Side-chain changes in a nanobody against a bacterial nucleotidyl transferase domain protein

The target was a bacterial polymerase nucleotidyl transferase domain-containing protein.

Target sequence: MVELKEIESLSKRIVKEFNPERIILFGSYAYGEPGPDSDVDLLVILRFEGRNFWKSLEILNRVNPSFPLELLARRPEDTSRRYSEGDPLIREALDRGKVLYERNG

Starting nanobody, numbered sequentially along the chain: QVQLVESGGGLVQAGGSLRLSCAASGFTSSIDVMNWFRRAPGKEREFVAAIELSIDDTFYTDSVQGRFTISRDHAKNTVSLQMNSLRPEDTAVYYCAAASKIRKRWHWYWGQGTRVTVSA

Predicted starting complex, target first:
Amino acid sequence: MVELKEIESLSKRIVKEFNPERIILFGSYAYGEPGPDSDVDLLVILRFEGRNFWKSLEILNRVNPSFPLELLARRPEDTSRRYSEGDPLIREALDRGKVLYERNG
Amino acid sequence: QVQLVESGGGLVQAGGSLRLSCAASGFTSSIDVMNWFRRAPGKEREFVAAIELSIDDTFYTDSVQGRFTISRDHAKNTVSLQMNSLRPEDTAVYYCAAASKIRKRWHWYWGQGTRVTVSA
């Protein structure tokens, strides 16, 4: 099991390295029953160019987590659009997730 | 045993070219992404280029865009980095890295590196 303190520590490092607008914890660690093999699920909302896949991988490589992590990098406008289109993952993350970080402004 | 072996490093004059290769062996799961990273003396390791093997999509850091080309040889299970128009600031140890997503976890495997020196 991953402790919330470890997740918060990782979130702070992402903030320092990437200056995101928001980091949201979703999935079993936010509103489910995480098991020993459950991934921590993070939605990292930040501005970037190119494919979400490459940015997600860049962040994962830079922070190199010590626990299983599913990290989704998304642009703010893309997140808003996907939410309005009914994307089940984005809706669940934004509606039920725990906000670990939000930039003032 | 998972193993990544880089080759092709060396000394080259500015404006020159080098081709790095990375041979991957010992993987029991598919590799999702092959990458090149580099570390200059006194600096942190930085991303250079990557290829997503399922669709051959590529991605480059800005400073190498247009000069470096990552590619793979499907028959030989190797990945290459063609480095053209080399500059002294490209001097670094270059590392091949493989990333596999297994049961929603990313696993990273690293080579030992190959030295590239670009002289003025």

Every structure described here, and every gain, loss or lack of effect, was computed rather than measured.

The first variant, K101R in the nanobody's CDR3, left predicted binding about unchanged. Lys101 had formed a salt bridge with the target's Glu70. Arginine preserved the positive charge, but its contacts could not be modelled reliably. The starting design remained the template, the best design so far on which each new variant was built.

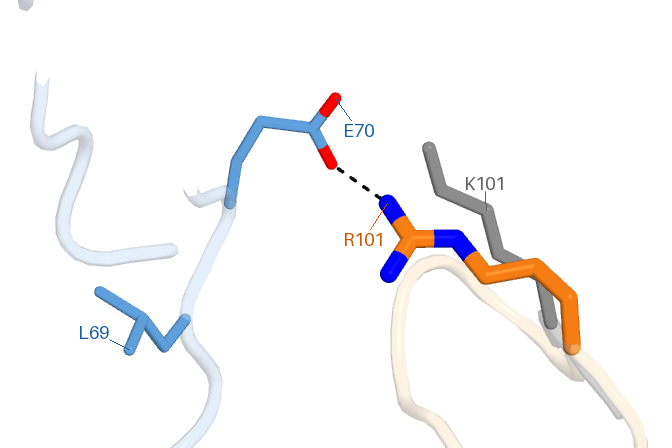
K101R near the target's Leu69 and Glu70, with the old side chain gray, the new one orange and target residues blue. Throughout, dashed lines are the polar contacts of just the one model drawn; a bond that most other predictions lack is treated as absent in the text.

With D57I+R103H, predicted binding was reduced. Asp57 in CDR2 had made a salt bridge to the target's Arg51 and had both touched and hydrogen-bonded to its Trp54, whereas Arg103 in CDR3 only grazed its Asp39. The variant's placement was uncertain. Isoleucine cannot supply aspartate's polar interactions, which is a plausible cause, but the two changes were not separated.

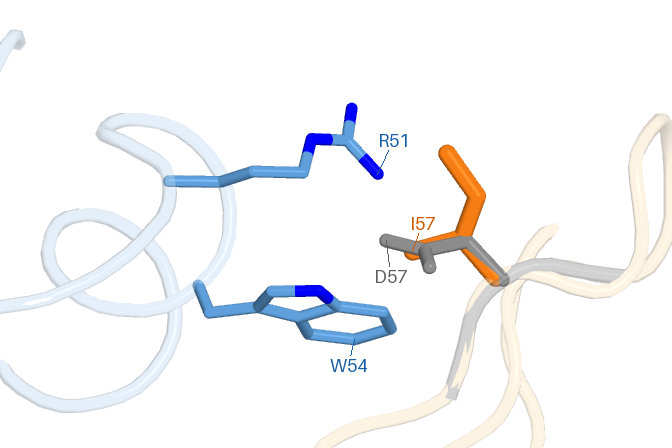
D57I, overlaid on the template's pose, with the target's Arg51 and Trp54.

The CDR3 pair K104D+W106Y was expected to hurt. Trp106 had rested against the target's helical residues Phe53, Leu57 and Leu60, while Lys104 brushed its Asp39, Leu69 and Glu70. No dependable structure emerged. Either a smaller, more polar ring on the hydrophobic patch or a negative charge near two acidic residues could have been responsible.

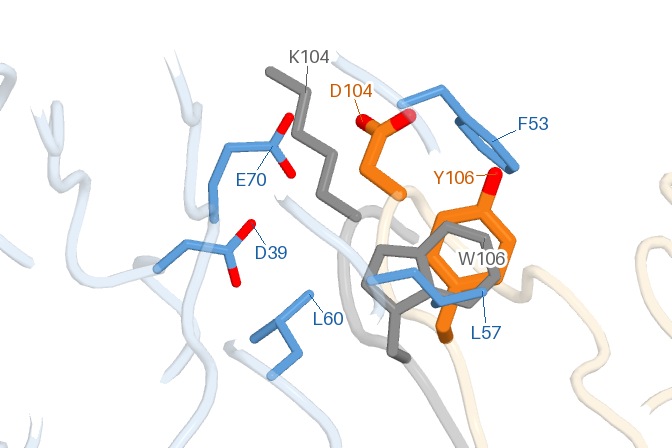
K104D+W106Y, overlaid on the template's pose, with the target's Asp39, Phe53, Leu57, Leu60 and Glu70.

W106I, made alone, reduced predicted binding. The new side chain could not be placed with confidence, but the result suggested that hydrophobicity was not enough. Isoleucine probably could not cover the target's Phe53, Leu57 and Leu60 as the broad tryptophan ring had.

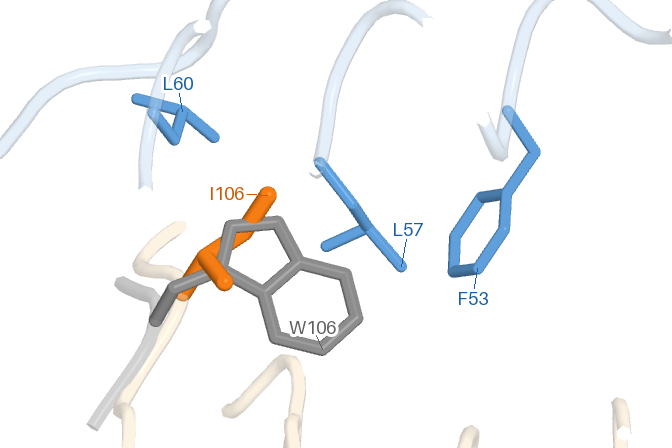
W106I beside the target's Phe53, Leu57 and Leu60.

E52R in CDR2 improved predicted binding, and this variant became the template. Glu52 had lain against the target's Phe53 and Trp54 and formed a salt bridge with its Arg51. Arg52 gave up the bridge but kept both aromatic contacts. Its flat, positively charged end may have suited those electron-rich rings better than a carboxylate did.

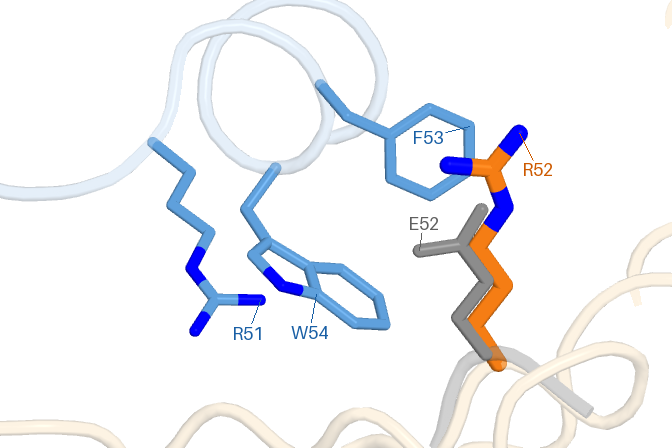
E52R with the target's Arg51, Phe53 and Trp54.

At the same position, R52H was expected to hurt greatly. Arg52 had contacted the target's Phe53 and Trp54, and no reliable arrangement was found for histidine. Being shorter and mostly uncharged, it may have lacked the reach and charge to engage the rings in the same way.

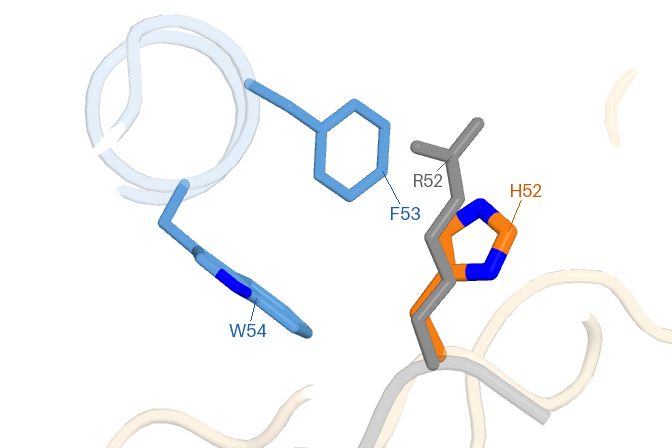
R52H next to the target's Phe53 and Trp54.

R105K in CDR3 made little difference to predicted binding and was not kept. Arg105 had touched the target's Pro68. Lys105 touched both Phe67 and Pro68 and hydrogen-bonded to the backbone of Ser66 in that loop, while the nanobody's Lys104 gained a backbone-to-backbone hydrogen bond with the target's Leu69. These extra contacts brought no evident advantage.

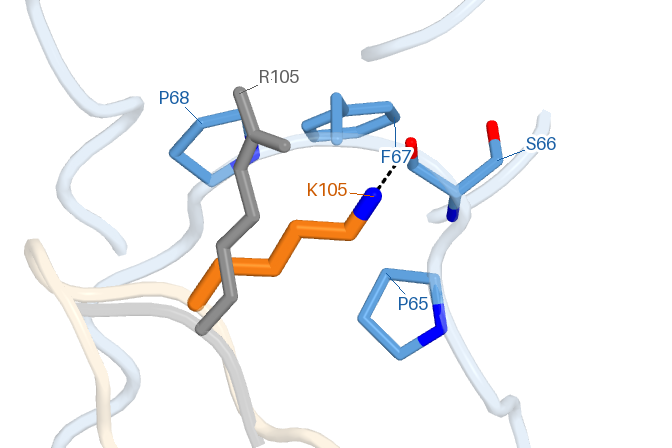
R105K along the target's Pro65, Ser66, Phe67 and Pro68.

Predicted binding fell sharply with A50M in CDR2. The methyl group of Ala50 had sat directly against the target's Trp54. The variant's geometry was uncertain, but there was probably too little room for a long methionine side chain.

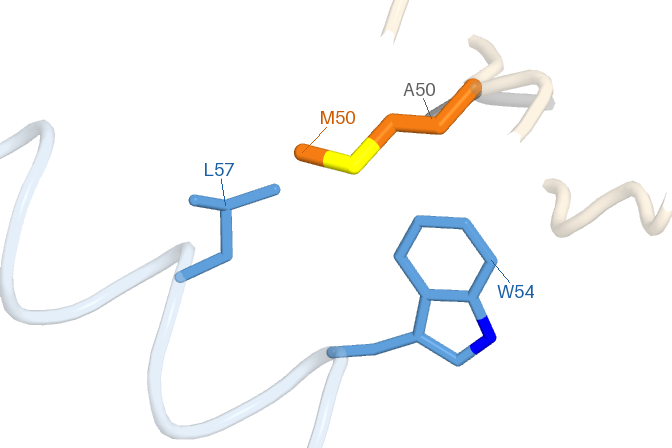
A50M with the target's Trp54 and Leu57.

The neighbouring change, I51V, was predicted to be about neutral, and the template stayed as it was. Isoleucine and valine each made only marginal contact with the target's Trp54, so removing one carbon probably altered little at the interface.

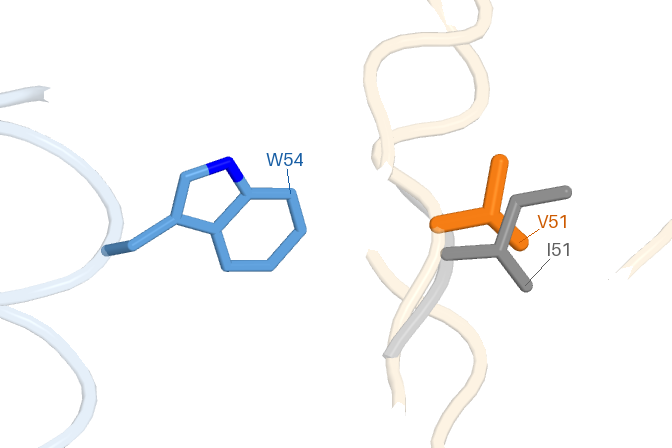
I51V near the target's Trp54.

D32V+W108F greatly improved predicted binding, and both changes were carried forward. In CDR1, Asp32 had lacked any steady contact, and Val32 just reached the target's Phe53. In CDR3, Trp108 had lain against the target's Leu57 and Asn61, whereas Phe108 met Leu60, Asn61 and Asn64. The nanobody's Lys104 also gained a backbone-to-backbone hydrogen bond with the target's Leu69, and its Arg105 left the target's Pro68 to touch Ser66 and hydrogen-bond to that residue's backbone. The smaller ring may have let CDR3 settle differently, but neither change was tested alone.

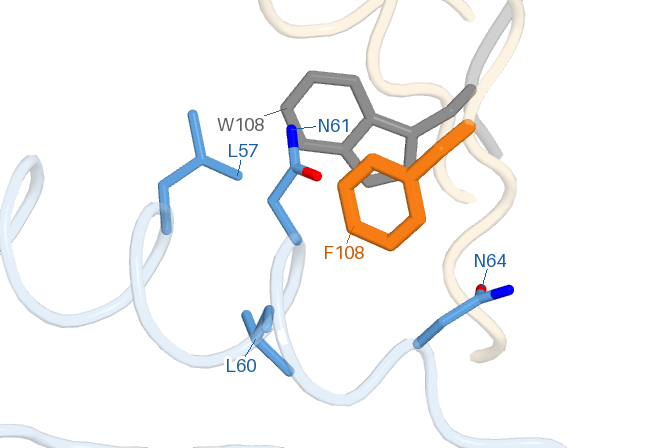
W108F among the target's Leu57, Leu60, Asn61 and Asn64.

On this template, F59R+A99V was expected to hurt severely. Phe59 in CDR2 had leaned on the target's Trp54, and Arg59 kept that contact while adding a salt bridge to the target's Glu58. In CDR3, Val99 touched the target's Leu57 as Ala99 had, but Trp106 lost its contact with that leucine, and Arg105 shifted from the target's Ser66 toward Pro68. Loss of the aromatic ring, crowding by valine or both may have outweighed the new bridge.

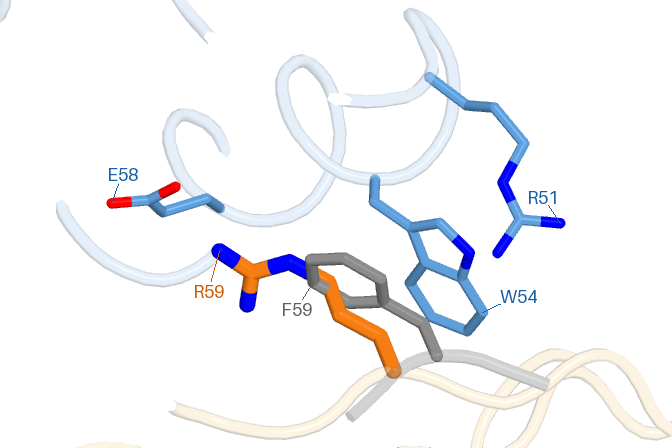
F59R with the target's Arg51, Trp54 and Glu58.

K104R reduced predicted binding. Lys104 had touched the target's Asp39 and paired its backbone with that of Leu69. Arg104 contacted the target's Asp39 and Pro68, formed a salt bridge with Asp39 and hydrogen-bonded to the Asp37 backbone, and the neighbouring Arg105 also reached Pro68. The pairing with Leu69 was gone, however, so the new interactions may have drawn CDR3 out of a better alignment.

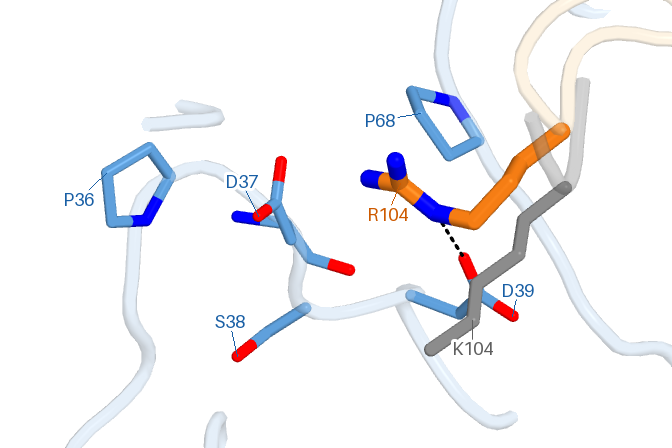
K104R near the target's Pro36, Asp37, Ser38, Asp39 and Pro68.

A50S brought a large reduction in predicted binding. Serine still met the target's Trp54, as alanine had, but the nanobody's Val33 lost contact with the target's Phe53. Burying a hydroxyl beside the ring may have been costly. Together with A50M, this suggested that position 50 needed to be both small and nonpolar.

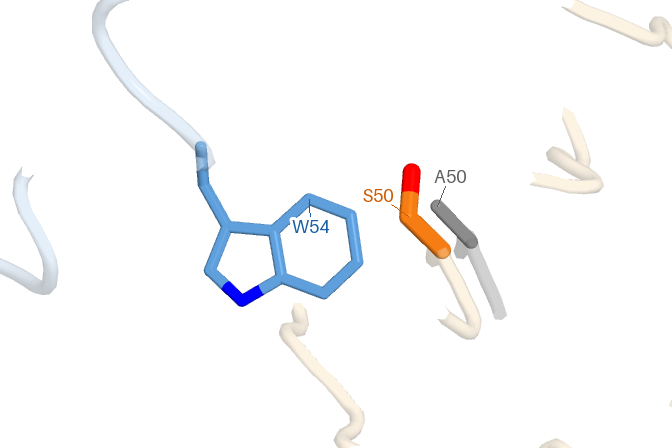
A50S beside the target's Trp54.

With R52L, predicted binding was much reduced. Leucine retained arginine's contacts with the target's Phe53 and Trp54, so the local contacts did not explain the drop. Farther away, the nanobody's Lys104 lost its backbone bond to the target's Leu69, and Arg105 no longer rested against the target's Ser66. Across the four residues seen at position 52, length combined with positive charge appeared to serve best.

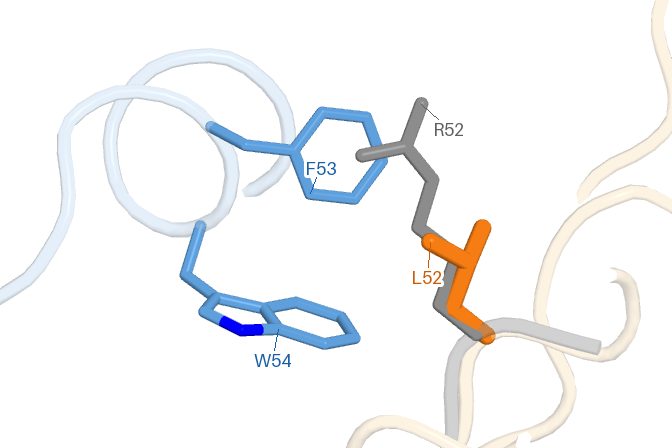
R52L with the target's Phe53 and Trp54.

K101R+R105Y was expected to help and became the new template. Lys101 had bridged only to the target's Glu70, whereas Arg101 formed salt bridges with both Asp39 and Glu70 and hydrogen-bonded to the Leu69 backbone. Tyr105 gave up arginine's hydrogen bond to the target's Ser66 but lay along Ser66, Phe67 and Pro68. Arginine can serve several acceptors at once, and aromatic rings often fit well against proline, so either change could have contributed. K101R alone had been neutral, but on an earlier template, which left the credit unresolved.

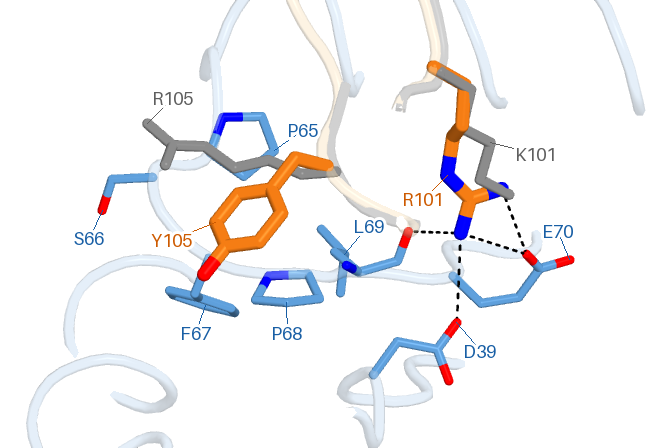
K101R+R105Y with the target's Asp39 and its stretch from Pro65 to Glu70.

R101Q reduced predicted binding. In place of arginine's salt bridges to the target's Asp39 and Glu70 and its bond to the Leu69 backbone, glutamine only skimmed Leu69 and Glu70. The nanobody's Lys104 picked up a bridge to Glu70 but lost a hydrogen bond to the target's Asp37 backbone. This acidic site appeared to prefer a positive charge at position 101.

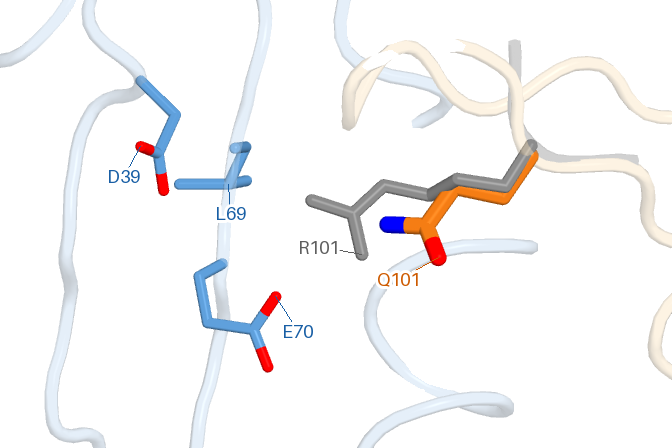
R101Q near the target's Asp39, Leu69 and Glu70.

The best design overall carried D32V+E52R+K101R+R105Y+W108F. Its predicted binding was greatly improved over the start, and its interface was modelled with confidence.

Final sequence: QVQLVESGGGLVQAGGSLRLSCAASGFTSSIVVMNWFRRAPGKEREFVAAIRLSIDDTFYTDSVQGRFTISRDHAKNTVSLQMNSLRPEDTAVYYCAAASRIRKYWHFYWGQGTRVTVSA

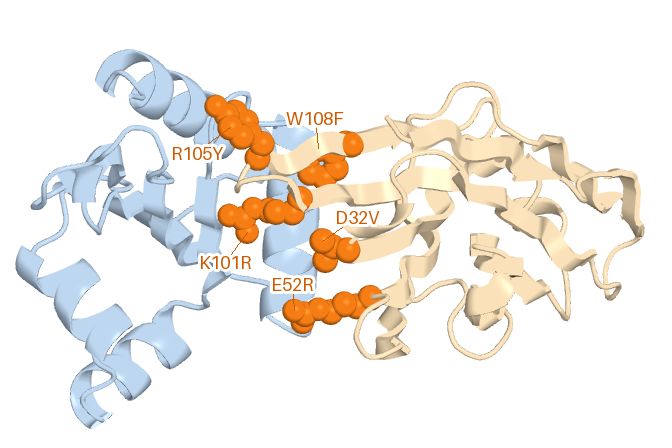
The final complex, with the target pale blue, the nanobody pale orange and side chains that differ from the start as orange spheres.

The predictions favored a binder that covered the target's helical surface with closely fitted side chains. Around the target's Phe53 and Trp54, this meant the nanobody's Val33, a small nonpolar Ala50, a long cationic Arg52 and probably an aromatic Phe59, with Asp57 and the Thr58 backbone engaging the target's Arg51. Farther along, they favored a broad Trp106 over the target's Leu57 and Leu60, and Phe108, introduced together with Val32, against its Leu60, Asn61 and Asn64.

At the target's adjoining loops and strand, the predictions favored Arg101 pairing with the target's Asp39 and Glu70, Lys104 keeping its backbone bond to the target's Leu69, and Tyr105 lying along the target's Ser66 to Pro68. They disfavored bulk or polarity at nanobody position 50, histidine or leucine at 52, glutamine at 101, arginine at 104 and isoleucine at 106, and they did not reliably reward an added salt bridge when existing contacts were lost along with it.